# Substitutions in a minibinder against ribosomal protein uS4

Target, small ribosomal subunit protein uS4: MSRETGAVCRMCRRSGDKLFLKGDKCVTKCVFEKRPKPPGPQLGRPRRLSDRGQQLRQKQSIRWSYGMTERQFRRFFGLANAQPGVTGDNMMILLERRLDNVLFRLGFGTSRAQARQIVMHGHILVNGQKTDIPSYLIKEGQEITVRETSKATAYFKTLAENIEAKAIPGWLSLDRKTLSGKVISLPNAGDIDARFDAQTVVEYYSR

Starting binder, 78 residues with three helices: GDGDGGAANIAMLKEMVRSFVRAWPKMSDDELAARARRLKRIIKEDEDDEDDDEYDEYNAILLRLLLAMMLELLRNRQ

The two are predicted to dock like this:
Amino acid sequence: MSRETGAVCRMCRRSGDKLFLKGDKCVTKCVFEKRPKPPGPQLGRPRRLSDRGQQLRQKQSIRWSYGMTERQFRRFFGLANAQPGVTGDNMMILLERRLDNVLFRLGFGTSRAQARQIVMHGHILVNGQKTDIPSYLIKEGQEITVRETSKATAYFKTLAENIEAKAIPGWLSLDRKTLSGKVISLPNAGDIDARFDAQTVVEYYSR
Amino acid sequence: GDGDGGAANIAMLKEMVRSFVRAWPKMSDDELAARARRLKRIIKEDEDDEDDDEYDEYNAILLRLLLAMMLELLRNRQ
């Protein structure tokens, strides 16, 4: 019974991660740290499927959360890439600034998909002007209101009665009596859902 | 979609262009060149993409305009 369980350490080498399956020995005698490459291949083969798989998963998670097509998402990444600063932070800030997302954050829709429909159907004014483009990027200081004729509909009457149950992010404010929102500031990196790893998205598009 | 936000999108395009151009001189040549190369690839993938997203056309135009302006800035620094 003196044989080490080499199969256990091979799992770390196959996964490309240190799994700590052997407890204290993983701290002091880790085979993975001595031989970090997968068994067999010697070709300098790029870390293939697991790195790309994780990058893809993170990209899909963010894209799906904001309800965007791949083409829309890629175009927004292009805008983020063109801005100075940290591209990943720029990306998430642009996504948060979308009019459809802002409506969702204000509680005007129960989902981003519903918020998008509200925008497309012309119910929303930005600084008094009808704005029916879900991808419209709000600016600091803008006021987001519902058209008076739209407030008479059953949906917005019910919304006005129930909206105060939603948490509003600190970069936005809402006057519940008038159903008007205001962009107090642009969001910063701290306003972004911490579950999203935007740097992994940057790596995905960097090839 | 039957939305028509043409005037709002054009105003957004102009404002973003001005904001980006004002900020780029602070980037090093190497950083700006790297971003231009990435943007060029993104635009090529967008041109090869067969999906039609009609209300996102202004972003496609904006990307091409930004690339052209990045390349002009890099040329003028040389």

The site centres on a target helix that runs from basic R71, R74 and R75, past G78 and L79, to N81 and A82. Binder helices 2 and 3 lie against it, while helix 1 reaches the target loops around P84 and Y136. Below, residues belong to the binder unless marked as the target's.

All structures and effects on binding here are computed predictions, not laboratory measurements.

## Trial 1: L39A/D46H

Against the starting design, L39A/D46H loses heavily on predicted affinity. L39 originally covers target G78, and D46 forms salt bridges with target R71 and R75. The variant cannot be placed reliably on the target. Losing hydrophobic bulk or negative charge could each be responsible, and neither substitution is kept.

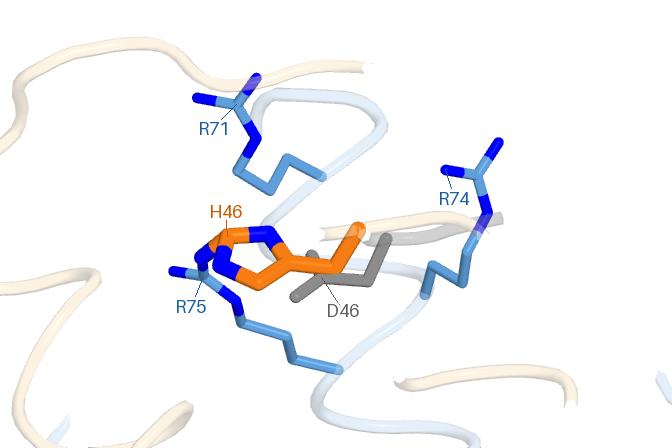
D46H beside target R71, R74 and R75, with the old side chain gray, the new one orange and target residues blue. In every panel, a dashed line is a polar contact in that particular model; the description keeps to bonds found in a majority of the models.

## Trial 2: M12N/D52G

Predicted affinity (M12N/D52G): an improvement over the starting design. M12 rests against target Y136 and L137, whereas N12 keeps the L137 contact and hydrogen-bonds to that residue's backbone. Position 52 only grazes target R71 in either form. An amide plausibly suits the loop's available backbone, though glycine's flexibility may also contribute. This variant becomes the working design.

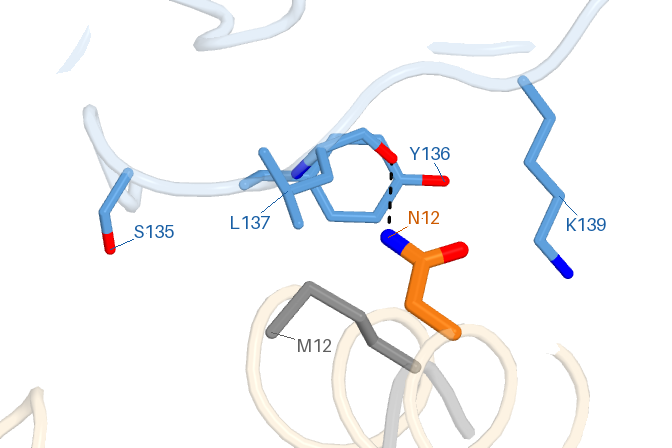
M12N with target S135, Y136, L137 and K139.

## Trial 3: N9F

Note: N9F is expected to strengthen the complex. N9 scarcely reaches the target loop, while F9 settles against target I133 and Y136. The ring probably buries nonpolar surface that the small amide leaves open. Farther away, E57 gains a salt bridge with target R71. F9 is carried forward.

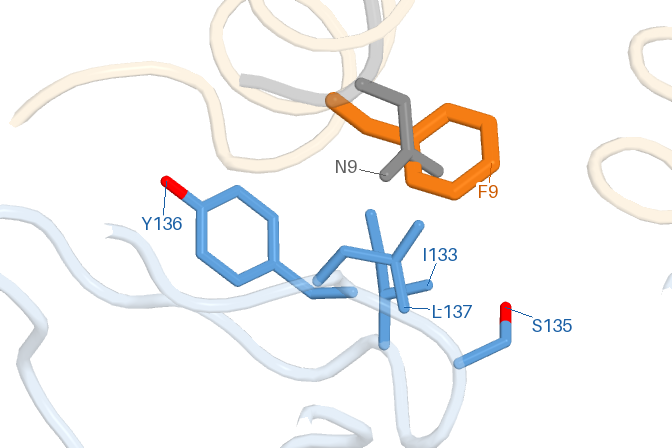
N9F with target I133, S135, Y136 and L137.

## Trial 4: F20G/R35Y

Here F20G/R35Y is examined, and modelled binding is greatly diminished. In the working design, F20 lies across target A82, Q83 and P84, and R35 hydrogen-bonds to the target backbone at N81, Q83 and G85. No dependable arrangement emerges for the variant. Glycine removes the ring and tyrosine cannot reproduce arginine's spread of hydrogen-bond donors, so either may loosen this end of the interface. Both are dropped.

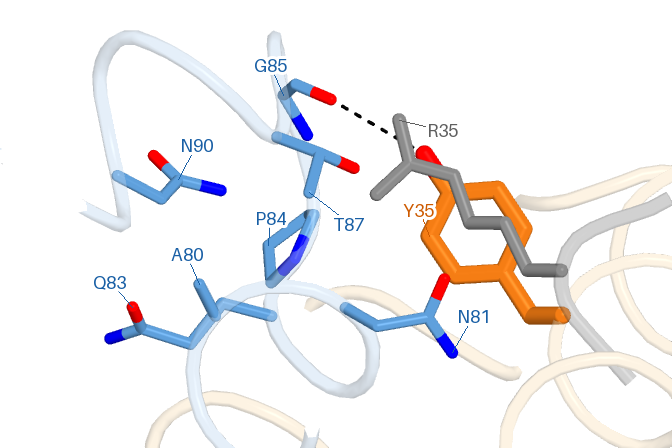
R35Y with target N81, Q83, P84, G85 and T87.

## Trial 5: E47T/L66I

Against the working design, E47T/L66I roughly ties on predicted affinity. Position 47 hydrogen-bonds to target R71 through its backbone, which threonine preserves. I66 meets target A82 more closely than L66 does, but contacts from L39 to target G78 and L62 to target L79 disappear. Gains and losses may cancel, and the pair is not kept.

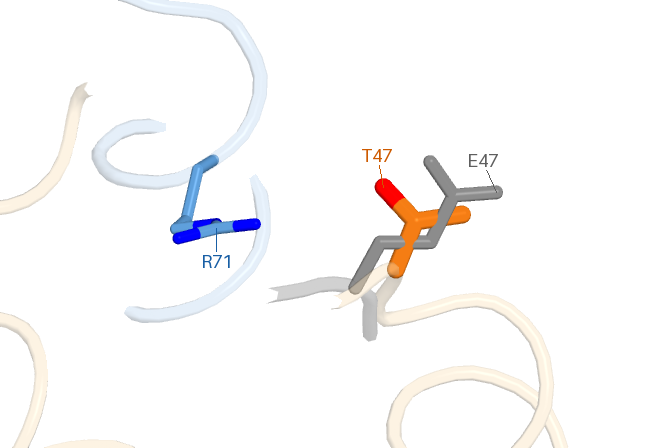
E47T beside target R71.

## Trial 6: D56S/A60V

Predicted affinity (D56S/A60V): a steep decline from the working design. D56 hydrogen-bonds to target Q72 and, through its backbone, to target R75, which A60 also touches. S56 only brushes the target, V60 makes no lasting contact, and neighbouring E57 loses its salt bridges. Helix 3 seems to sit less well on the basic patch, though either substitution could cause that. The working design stands.

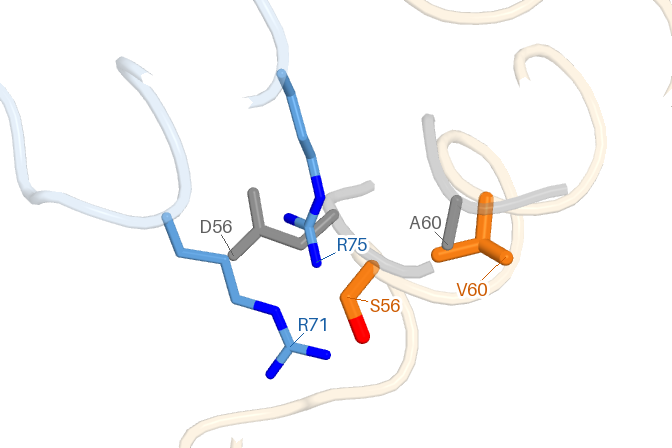
D56S/A60V with target R71 and R75, the old binder overlaid on the new pose.

## Trial 7: E45A

Note: E45A is expected to weaken the complex. Local contacts do not explain this, since A45 rests against target R74, which E45 hardly reaches. The cost may lie elsewhere: helix 1 changes partners, with F9 leaving target I133 and Y136 and F20 leaving target A82. E45 stays.

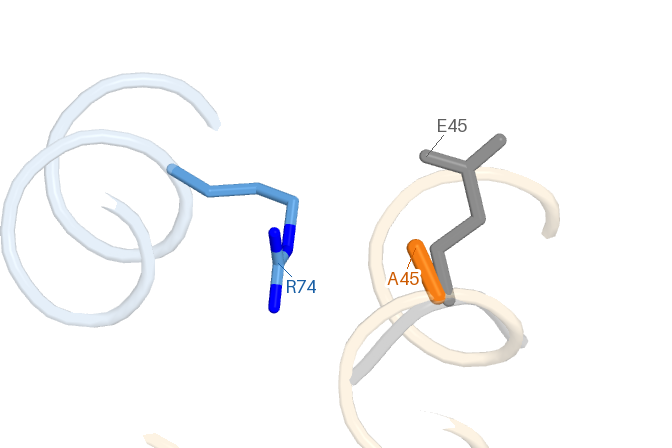
E45A beside target R74.

## Trial 8: M70K

Here M70K is examined, and computed binding falls sharply. M70 contacts target A82, but K70 finds no stable partner. The binder shifts, losing the contact between F9 and target Y136 and the hydrogen bond between D56 and target Q72. A charge is probably ill suited to this small nonpolar spot. M70 is retained.

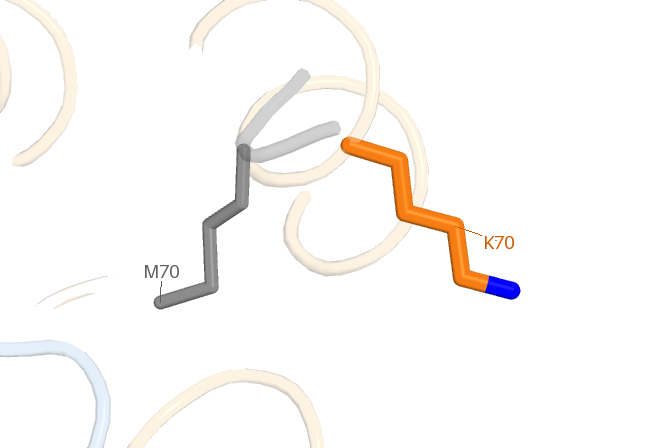
M70K, with the old binder overlaid on the new pose and no target residue near enough to draw.

## Trial 9: F9M/D56E

Against the working design, F9M/D56E loses by a wide margin on predicted affinity. M9 holds target I133 but gives up target Y136. E56 keeps the aspartate's contacts and adds a hydrogen bond to target S135, yet E57 and A60 both lose target R75. The missing ring, the longer acid or both may outweigh the added bond. Neither is kept.

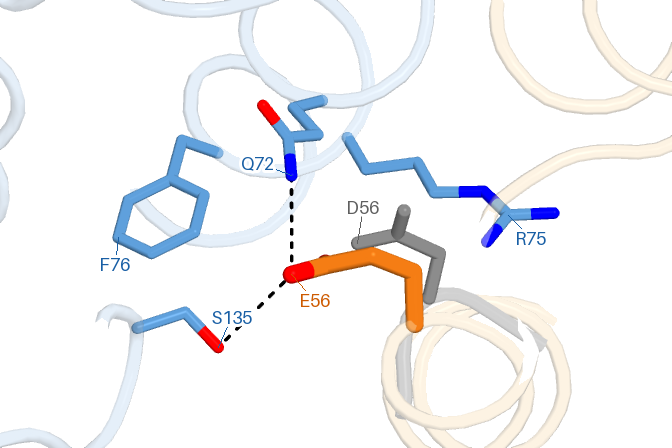
D56E with target Q72, R75, F76 and S135.

## Trial 10: E47Q/L63F

Predicted affinity (E47Q/L63F): a decline from the working design. L63 spans target R75, G78 and L79, and F63 loses the last of these. Q47 lacks the earlier backbone hydrogen bond to target R71. The binder also shifts, and F9 loses its loop contacts. The larger ring may fit poorly against the target helix, but its effect is not isolated. Both are discarded.

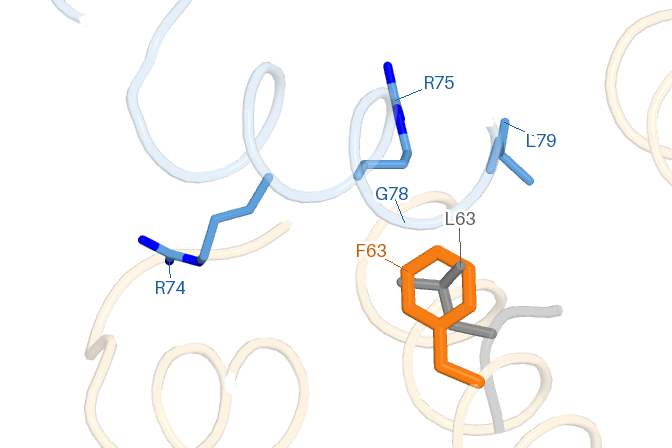
L63F with target R74, R75, G78 and L79.

## Trial 11: F20Y/R38I

Note: F20Y/R38I is expected to strengthen the complex. Like F20, Y20 lies against target A82 and Q83, and it adds a hydrogen bond to the backbone of target L79. I38 touches target N81 and S206 without the hydrogen bonds R38 makes to them. The new hydroxyl may help, as may removing a positive charge near an arginine-rich surface. Both enter the working design.

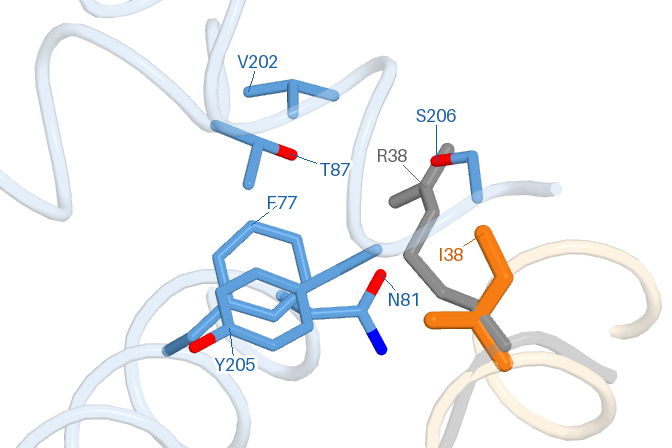
R38I with target F77, N81, T87, V202, Y205 and S206.

## Trial 12: N12Q/R35K

Here N12Q/R35K is examined, and predicted binding is essentially unaffected. Q12 preserves the hydrogen bond to the backbone of target L137. K35 still bonds to target N81 but loses arginine's bonds to target Q83, G85 and T87. New contacts, including M16 with target L137 and M70 with target A82, may compensate. N12 and R35 stay.

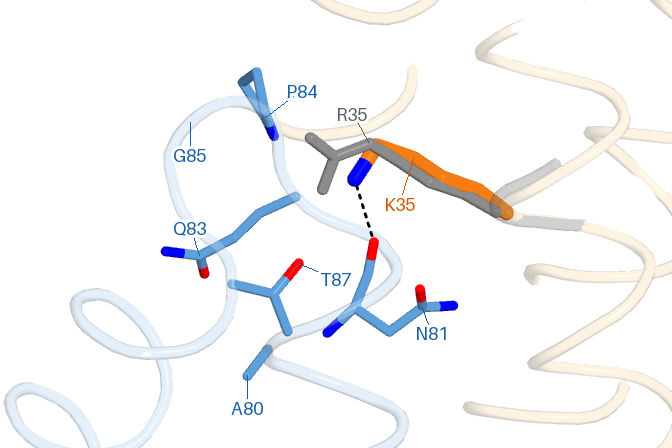
R35K with target N81, Q83, P84, G85 and T87.

## Trial 13: L39K

Against the working design, L39K loses heavily on predicted affinity. Leucine covers target G78, whereas lysine turns to target A82 and hydrogen-bonds to target N81. Meanwhile, R35 loses its backbone hydrogen bond to target N81 and its bond to target T87. Glycine leaves a hollow on a helix surface, which a nonpolar side chain probably fills better than a charged one. L39 is retained.

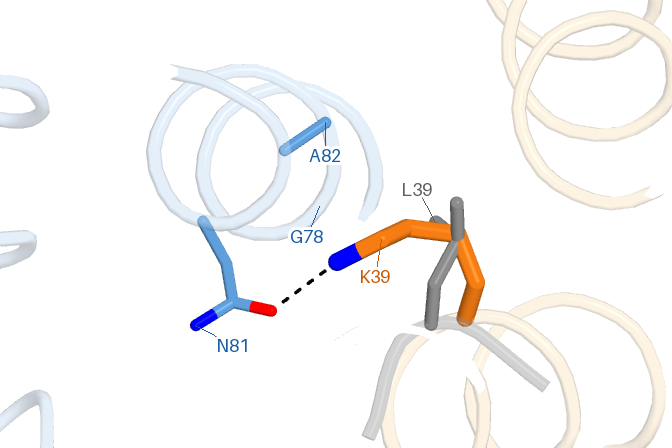
L39K with target G78, N81 and A82.

## Trial 14: E45K

Predicted affinity (E45K): no appreciable departure from the working design. E45 now forms a salt bridge with target R74, and K45 loses it while remaining in contact. Since alanine fares worse on an earlier working design, side-chain length may matter more here than charge. E45 stays.

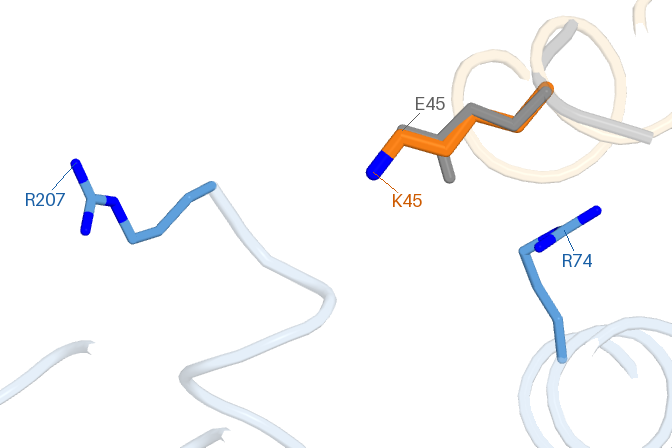
E45K with target R74 and R207.

## Trial 15: D2Y/I42E

Note: D2Y/I42E is expected to weaken the complex severely. D2 has no persistent target contact, while I42 nestles among target R74, F77 and G78. The variant yields no trustworthy placement. Burying an acid at position 42 is the likelier cause, although D2Y is not tested alone. Both are dropped.

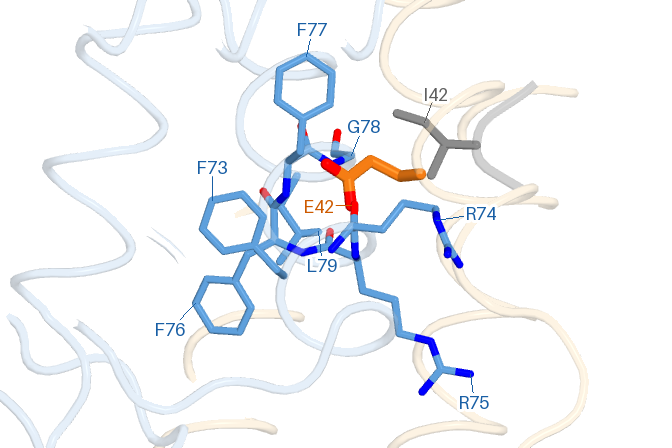
I42E with target F73 through L79, the variant overlaid on the earlier design's pose.

## Trial 16: G3P/N59I

Here G3P/N59I is examined, and modelled binding is enhanced. N59 only skims target F76 and L79, whereas I59 sits against target R75 and L79. Position 3 goes from no lasting contact to a faint one with target Q129. Added hydrophobic contact at position 59 is a plausible explanation, though proline may also help by stiffening the N-terminus. Both are kept.

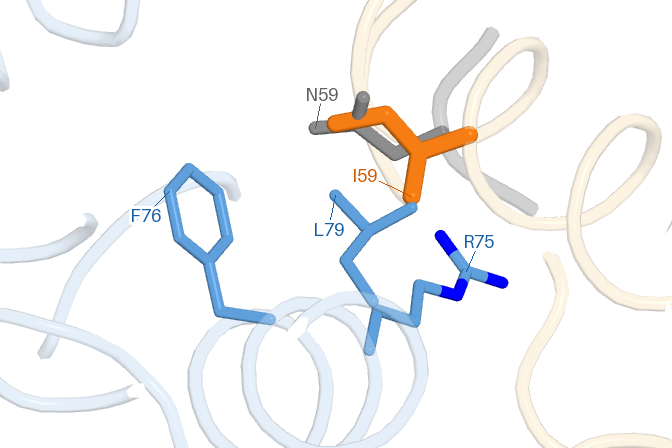
N59I with target R75, F76 and L79.

## The final design

The best design carries G3P/N9F/M12N/F20Y/R38I/D52G/N59I. It is predicted to bind far better than the start, and its interface is modelled with confidence.

Final sequence: GDPDGGAAFIANLKEMVRSYVRAWPKMSDDELAARARILKRIIKEDEDDEDGDEYDEYIAILLRLLLAMMLELLRNRQ

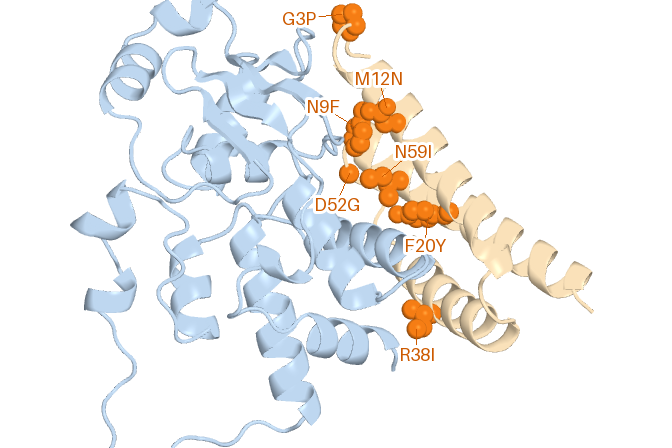
The final complex, with the target pale blue, the binder pale orange and side chains that differ from the start as orange spheres.

## What this target wants

The predictions favor a nonpolar centre, with L39, I42, I59, L63 and M70 along the target helix from R74 to A82. Aromatic residues flank it: F9 meets target I133 and Y136, and Y20 meets target A82 and Q83. Uncharged I38, introduced together with Y20, sits by target N81 and S206.

Around this centre, the favored designs place an amide at position 12 near target Y136 and L137, and a long basic donor at 35 near target N81. They keep acidic D46 and E57 facing target R75, small A60 beside it, and D56 on target Q72. Position 45 accepts a long side chain of either charge.

The predictions argue most directly against lysine at 39 or 70 and alanine at 45. Paired substitutions also caution against an acid at 42, a ring at 63, losing the ring at 9 or 20, and disturbing D46, D56 or A60. An added hydrogen bond does not ensure better predicted binding when existing contacts are lost with it.